The target was a DUF2917 domain-containing protein from Comamonas, or possibly one domain of it: MPLQAAGTVQALRIPKGRMAVLECQQGLLWLTQQDLLNDRFAEAGQRLHCPGPARLYLGAQGQAPALVRWVLLPPGSSTPA

The starting binder was an antibody Fv, numbered here sequentially along each chain: VH: EVQLVESGGGLIQPGGSLRLSCAASGLTDSNSYTSWVRQAPGKGLEWVSVIISRRRILYADSVKGRFTISRDNSKNTLYLQMNSLRAEDTAVYYCARSTLKSQSWGQGTLVTVSS VL: DIQMTQSPSSLSASVGDRVTITCQASQDISDFLNWYQQKPGKAPKLLIYDATSLATGVPSRFSGSGSGTDFTFTISSLQPEDIATYYCQQINKNPFTFGQGTRLEIK

Here is the predicted structure of the unmutated complex.
């Protein structure tokens, strides 16, 4: 999923009961979730985990484009504390 | 429930400036998914701009460089500064605030750009 | 920019009829599409979000379907208060464009 620089924003939905893993492959990823306050960022090689249900907005931070890949983890996945 | 009231519309000459306000009442959260949408008389809806989160502001190409969103958190108010106005900017301007399942819309404020 | 084309531009139907309005996107927008109702002199009202989900407080006679580029909005049994203009809007990628609108009238 390429994200263009200079204010491009792309929507993404995560279903209830699923977890998304987003990996920034190039550039700097900006991510925000509707109804939540905090923005999140990932540099190339970093990953973000987003549990559903969620509506996300993704963009490239700064002037360079970003390249992001993402997958939904199988239902019922969990991570011990 | 959030209620929105737009104000600041009026008659202005081409090249002039106006500042629209979108005042929110009720519970306001840190989510700032608030849009400006306009509708020229007798025409359809046109997306103008949005503020997503505290950091991402997007504009339609037709207004980019002329319109600027700002906000005053102490008043729960979003502003649209409109400069270098043109006849084609004549419209009713609505603000709309979105949650995941619902939206609140103001009543609209009319901007007329005419000699 | 993603262009949104609605069909038809206008229609007339009788109370109780099933009404269908379509919206076509110029590129894949997944299911990031909203449907709005606007009555004369009023602000738009969100009816359907994300192609198929009913917004809070909206009657169940309204529904949406589709994904990708082809979307359908349906009123299962038209009521007199449904006289309005209906718009689709894609919310997949900026600019978040609207369709041109469909005016619905009662015969």

The site spanned strands bearing the target's Gln10, Ala11, Arg13, Trp30, Thr32, Gln33, Arg55 and Tyr57, and loops including Gly7 to Val9 and Gln34 to Asp39. Binder residues below are marked VH or VL, and unmarked residues belong to the target. All structures and binding effects were computed, not measured.

The first variant combined VH L100F and VL N92D. VH Leu100, in CDR-H3, had rested against Arg55, while VL Asn92, in CDR-L3, had hydrogen-bonded to Gln10 and Ala11. With both in place, the binder was predicted to fall far short of the starting design. No reliable pose emerged, and neither substitution could be singled out.

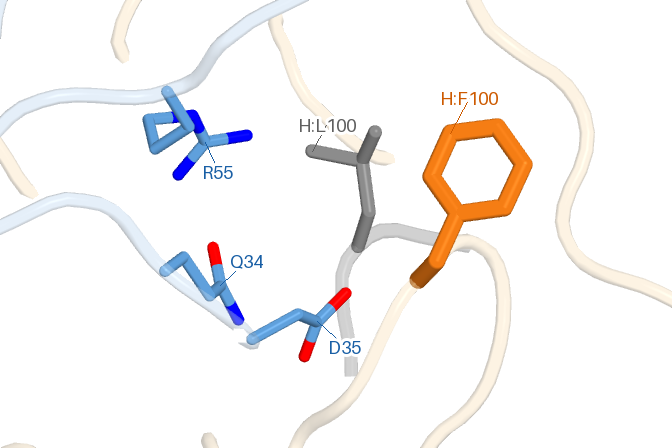
VH L100F overlaid on the earlier pose near Gln34, Asp35 and Arg55, with the old side chain gray, the new one orange and target residues blue. The close-ups each come from a single predicted structure, whose polar contacts are dashed; the text goes by what most predictions agree on, which may be fewer bonds.

VL D31E and N94Y altered a CDR-L1 salt bridge to Arg13 and a CDR-L3 residue that hydrogen-bonded to the backbone of Gly7 and Val9. Owing to this pair, the modelled complex weakened. Its pose was uncertain, although tyrosine would be a bulky substitute for a small amide near the target backbone.

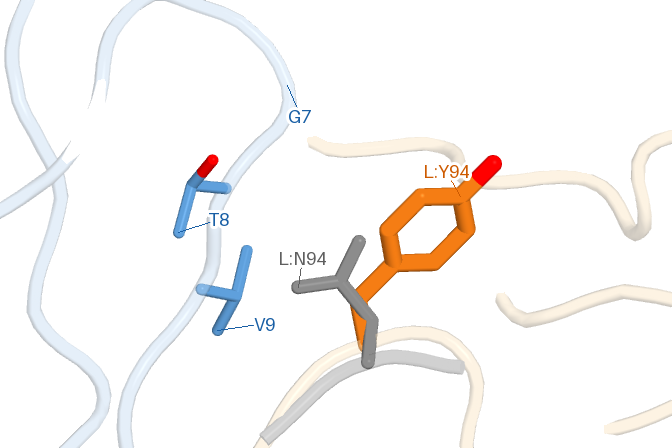
VL N94Y beside Gly7, Thr8 and Val9.

VL Y49R replaced a framework residue with no consistent target contact, and D50A replaced a CDR-L2 aspartate that bridged Arg13 and Arg55. This variant was predicted to bind far more loosely and could not be placed with confidence. Removing an acid and adding a base beside two arginines was plausibly unfavorable.

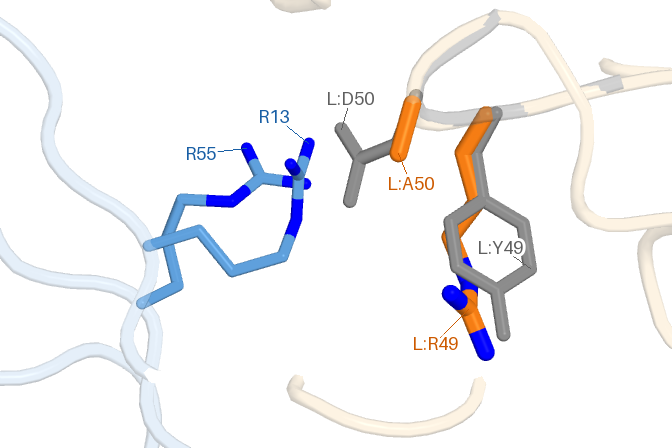
VL D50A and Y49R overlaid on the earlier pose near Arg13 and Arg55.

VH S30I and R56M came next. VH Ser30, in CDR-H1, had grazed Leu37; VH Arg56, in CDR-H2, had lain against Trp30 and hydrogen-bonded to Gln61 and the Ala60 backbone. With these substitutions, the binder was predicted to outperform the starting design, and both were carried forward as the working design. VH Met56 packed against Val9, Trp30 and Thr32, while VH Ile30 made no stable contact. This suggested that a flexible nonpolar chain suited the patch, though methionine was never tested alone.

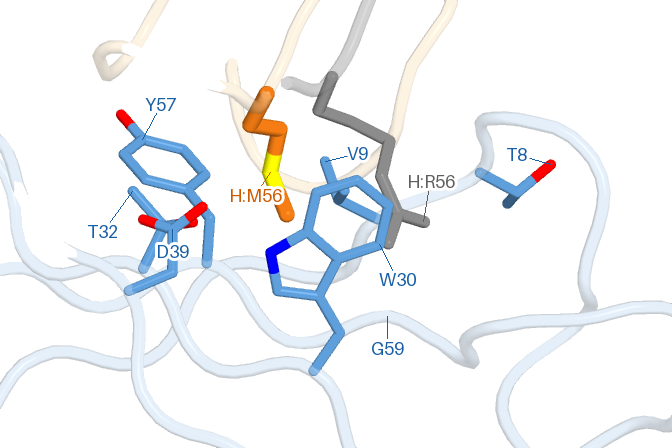
VH R56M among Val9, Trp30, Thr32 and Tyr57.

VH Y33H changed a CDR-H1 ring that lay against Gln34 and Tyr57. The computed complex weakened as a result. Histidine kept both contacts, but VH Ser53 lost its hydrogen bond to Asp39, and VH Asp29 came close to the like-charged Asp35. The smaller ring may have seated the neighboring loops less well.

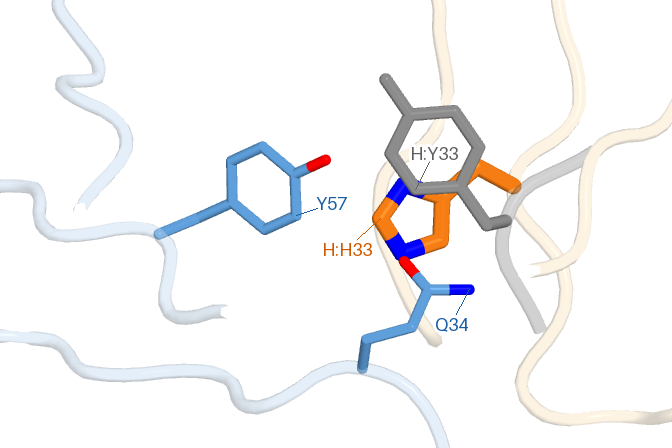
VH Y33H beside Gln34 and Tyr57.

VH S98Y enlarged a CDR-H3 residue whose backbone hydrogen-bonded to Gln34. The variant was predicted to be a looser binder than the working design. The backbone bond survived, but VH Tyr33 lost its packing on Gln34 and VH Arg54 on Leu37. The added bulk apparently disturbed its neighbors without gaining a contact of its own.

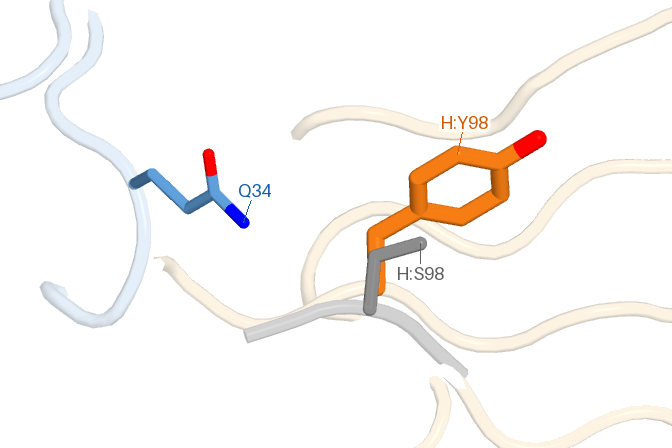
VH S98Y beside Gln34.

VL K93F and N94L replaced two CDR-L3 residues that touched Thr8, the asparagine also bonding to the Gly7 and Val9 backbone. With both in place, the binder was predicted to underperform the working design. VL Phe93 lay against Gln10, and VL Leu94 packed on Val9 and paired with its backbone, but the Gly7 bond was gone. The new packing may not have repaid the loss of the amide.

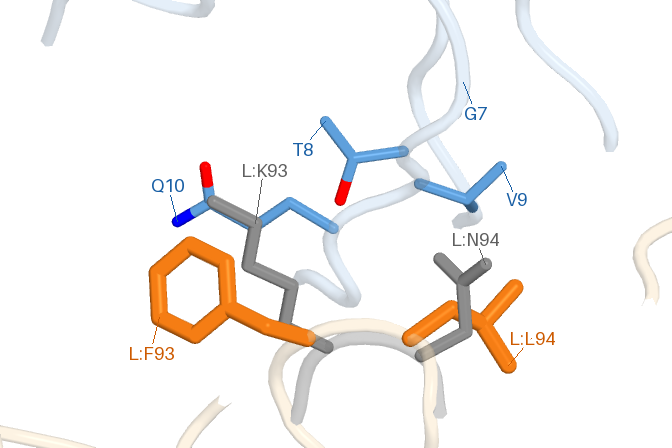
VL N94L and K93F along Gly7, Thr8, Val9 and Gln10.

VL F32D replaced a CDR-L1 ring that covered Ala11, Leu12, Arg13 and Arg55. Owing to this substitution, the modelled complex strengthened, and the variant became the working design. The aspartate formed a salt bridge with Arg55, against which VL Ile91 now also packed. Charge pairing appeared to be worth more on this basic patch than broad aromatic contact.

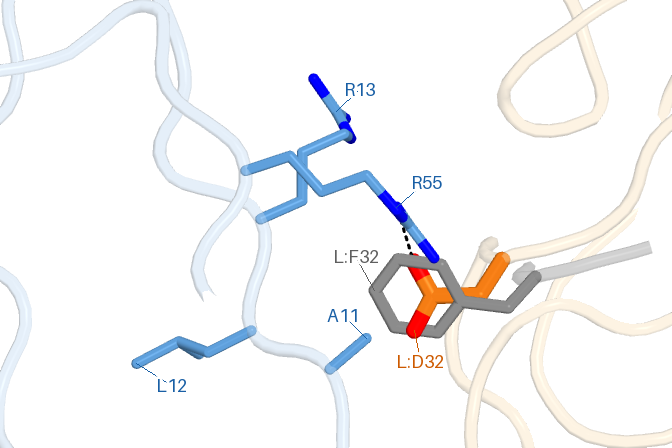
VL F32D near Ala11, Leu12, Arg13 and Arg55.

VH R55L changed a CDR-H2 arginine that had originally paired with Asp39 but by now leaned on Trp30. Predicted binding was about level with the working design, which was retained. Leucine also packed on Trp30, implying that the charge mattered little in this setting.

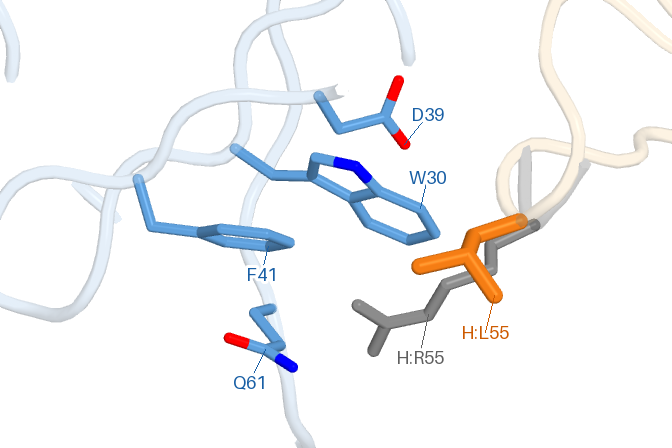
VH R55L near Trp30, Asp39 and Phe41.

VH L58N altered a CDR-H2 residue that packed on Val9. With asparagine in place, the binder was predicted to trail the working design. The contact persisted and hydrogen bonds appeared elsewhere, but a polar amide was probably a poorer partner for valine's methyl groups.

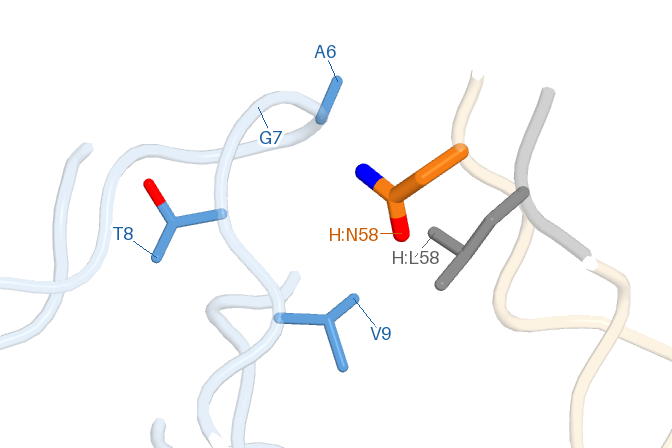
VH L58N beside Gly7, Thr8 and Val9.

VH I52L moved the branch point of a CDR-H2 side chain resting on Tyr57. The computed complex strengthened, and leucine was carried forward. It still met Tyr57, while VH Tyr33 gained a hydrogen bond to the Gln34 backbone, VH Leu100 reached Ala54, and VL Ile91 bonded through its backbone to Tyr57. Although VL Asn94 lost a backbone pairing with Val9, the new shape seemed to let both chains settle better.

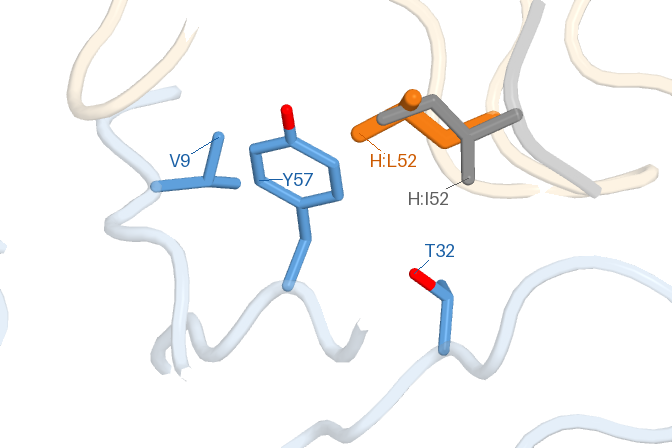
VH I52L near Val9, Thr32 and Tyr57.

VH R55Y and VL D32E changed the residues that touched Trp30 and bridged Arg55, respectively. This variant was predicted to bind less tightly than the working design. Both interactions remained, and the glutamate also touched Ala11, so the contacts did not explain the decline.

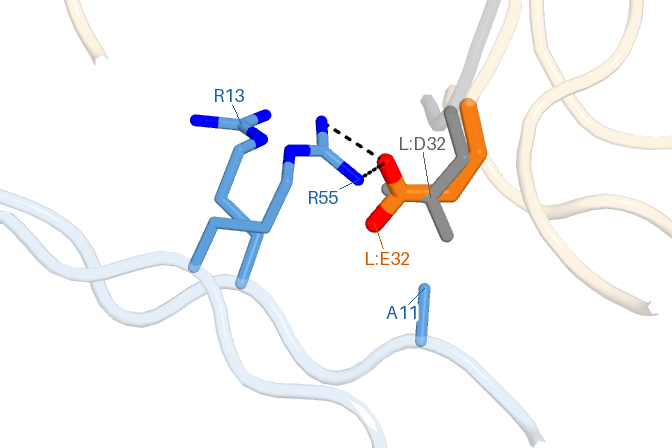
VL D32E near Ala11, Arg13 and Arg55.

VH L58V shortened the leucine, which now lay against Gly7 and Val9. With valine in place, the binder was predicted to roughly match the working design, and leucine stayed. Valine touched only Val9, but VH Leu52 and VL Phe96 also closed onto that residue, perhaps compensating.

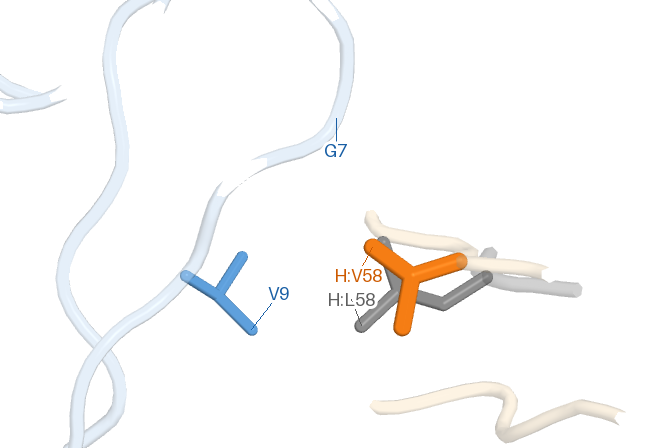
VH L58V beside Gly7 and Val9.

VH S53W replaced the CDR-H2 serine bonded to Asp39, and VL I91V trimmed a CDR-L3 residue that packed on Arg55 and made backbone bonds to Arg55 and Tyr57. Owing to the pair, the modelled complex weakened greatly. No dependable pose was found; crowding by tryptophan was one possible cause.

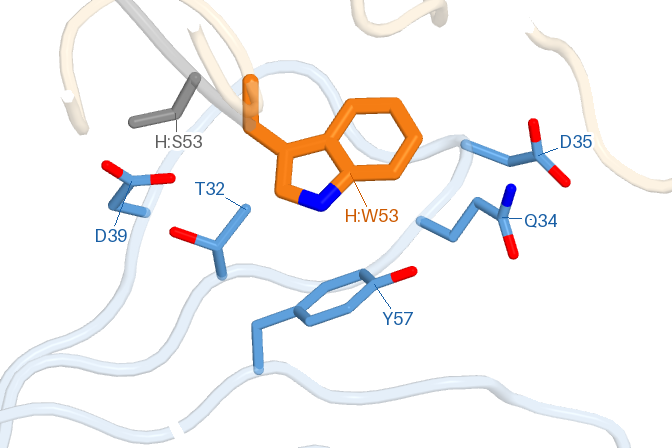
VH S53W among Thr32, Gln34, Asp35, Asp39 and Tyr57.

VH S53Q and L58W enlarged the partner of Asp39 and the residue covering Gly7 and Val9. The variant was predicted to be far looser than the working design. Glutamine met Leu37 in place of Asp39, while tryptophan bonded to the Gly7 backbone and packed on Thr8 and Val9. VH Met56 lost Val9, and the bonds from VH Tyr33 to Gln34 and VL Ile91 to Tyr57 disappeared, suggesting that the combined bulk shifted the interface.

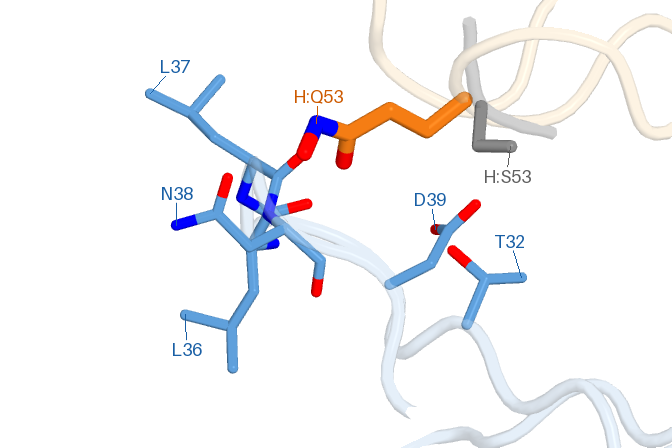
VH S53Q near Thr32, Leu37 and Asp39.

The best design carried VH S30I, I52L and R56M with VL F32D. It had a confidently modelled interface and was predicted to bind far better than the start: VH: EVQLVESGGGLIQPGGSLRLSCAASGLTDINSYTSWVRQAPGKGLEWVSVILSRRMILYADSVKGRFTISRDNSKNTLYLQMNSLRAEDTAVYYCARSTLKSQSWGQGTLVTVSS VL: DIQMTQSPSSLSASVGDRVTITCQASQDISDDLNWYQQKPGKAPKLLIYDATSLATGVPSRFSGSGSGTDFTFTISSLQPEDIATYYCQQINKNPFTFGQGTRLEIK

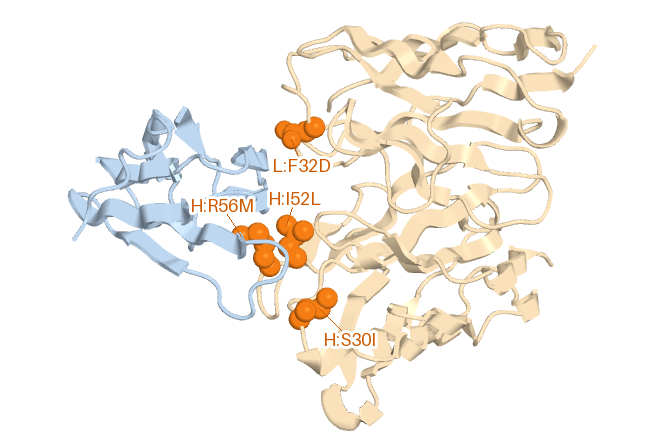
The final complex, with the target pale blue, the binder pale orange and the side chains changed from the start shown as orange spheres.

Overall, the predictions favored acids facing Arg13 and Arg55, supplied by aspartates at VL 31, 32 and 50. Across Val9, Trp30, Thr32 and Tyr57, they favored moderately sized nonpolar side chains: leucine at VH 52, methionine at VH 56, and leucine or valine at VH 58. VH 55 accepted arginine or leucine against Trp30.

The favored design also kept VH Tyr33 against Gln34 and Tyr57, VH Leu100 and VL Ile91 against Arg55, and small polar residues where hydrogen bonds formed: VH Asn31 along Gln33 to Leu37, VH Ser53 at Asp39, VH Ser98 and Thr99 at Gln34, and VL Asn92 and Asn94 along Gly7 to Ala11. The predictions argued against histidine at VH 33, a polar amide at VH 58 and bulk at VH 98. Less certainly, because the substitutions came in pairs, they disfavored enlarging VH 53, replacing VL Asn94, or making the surface opposite the two arginines more positive.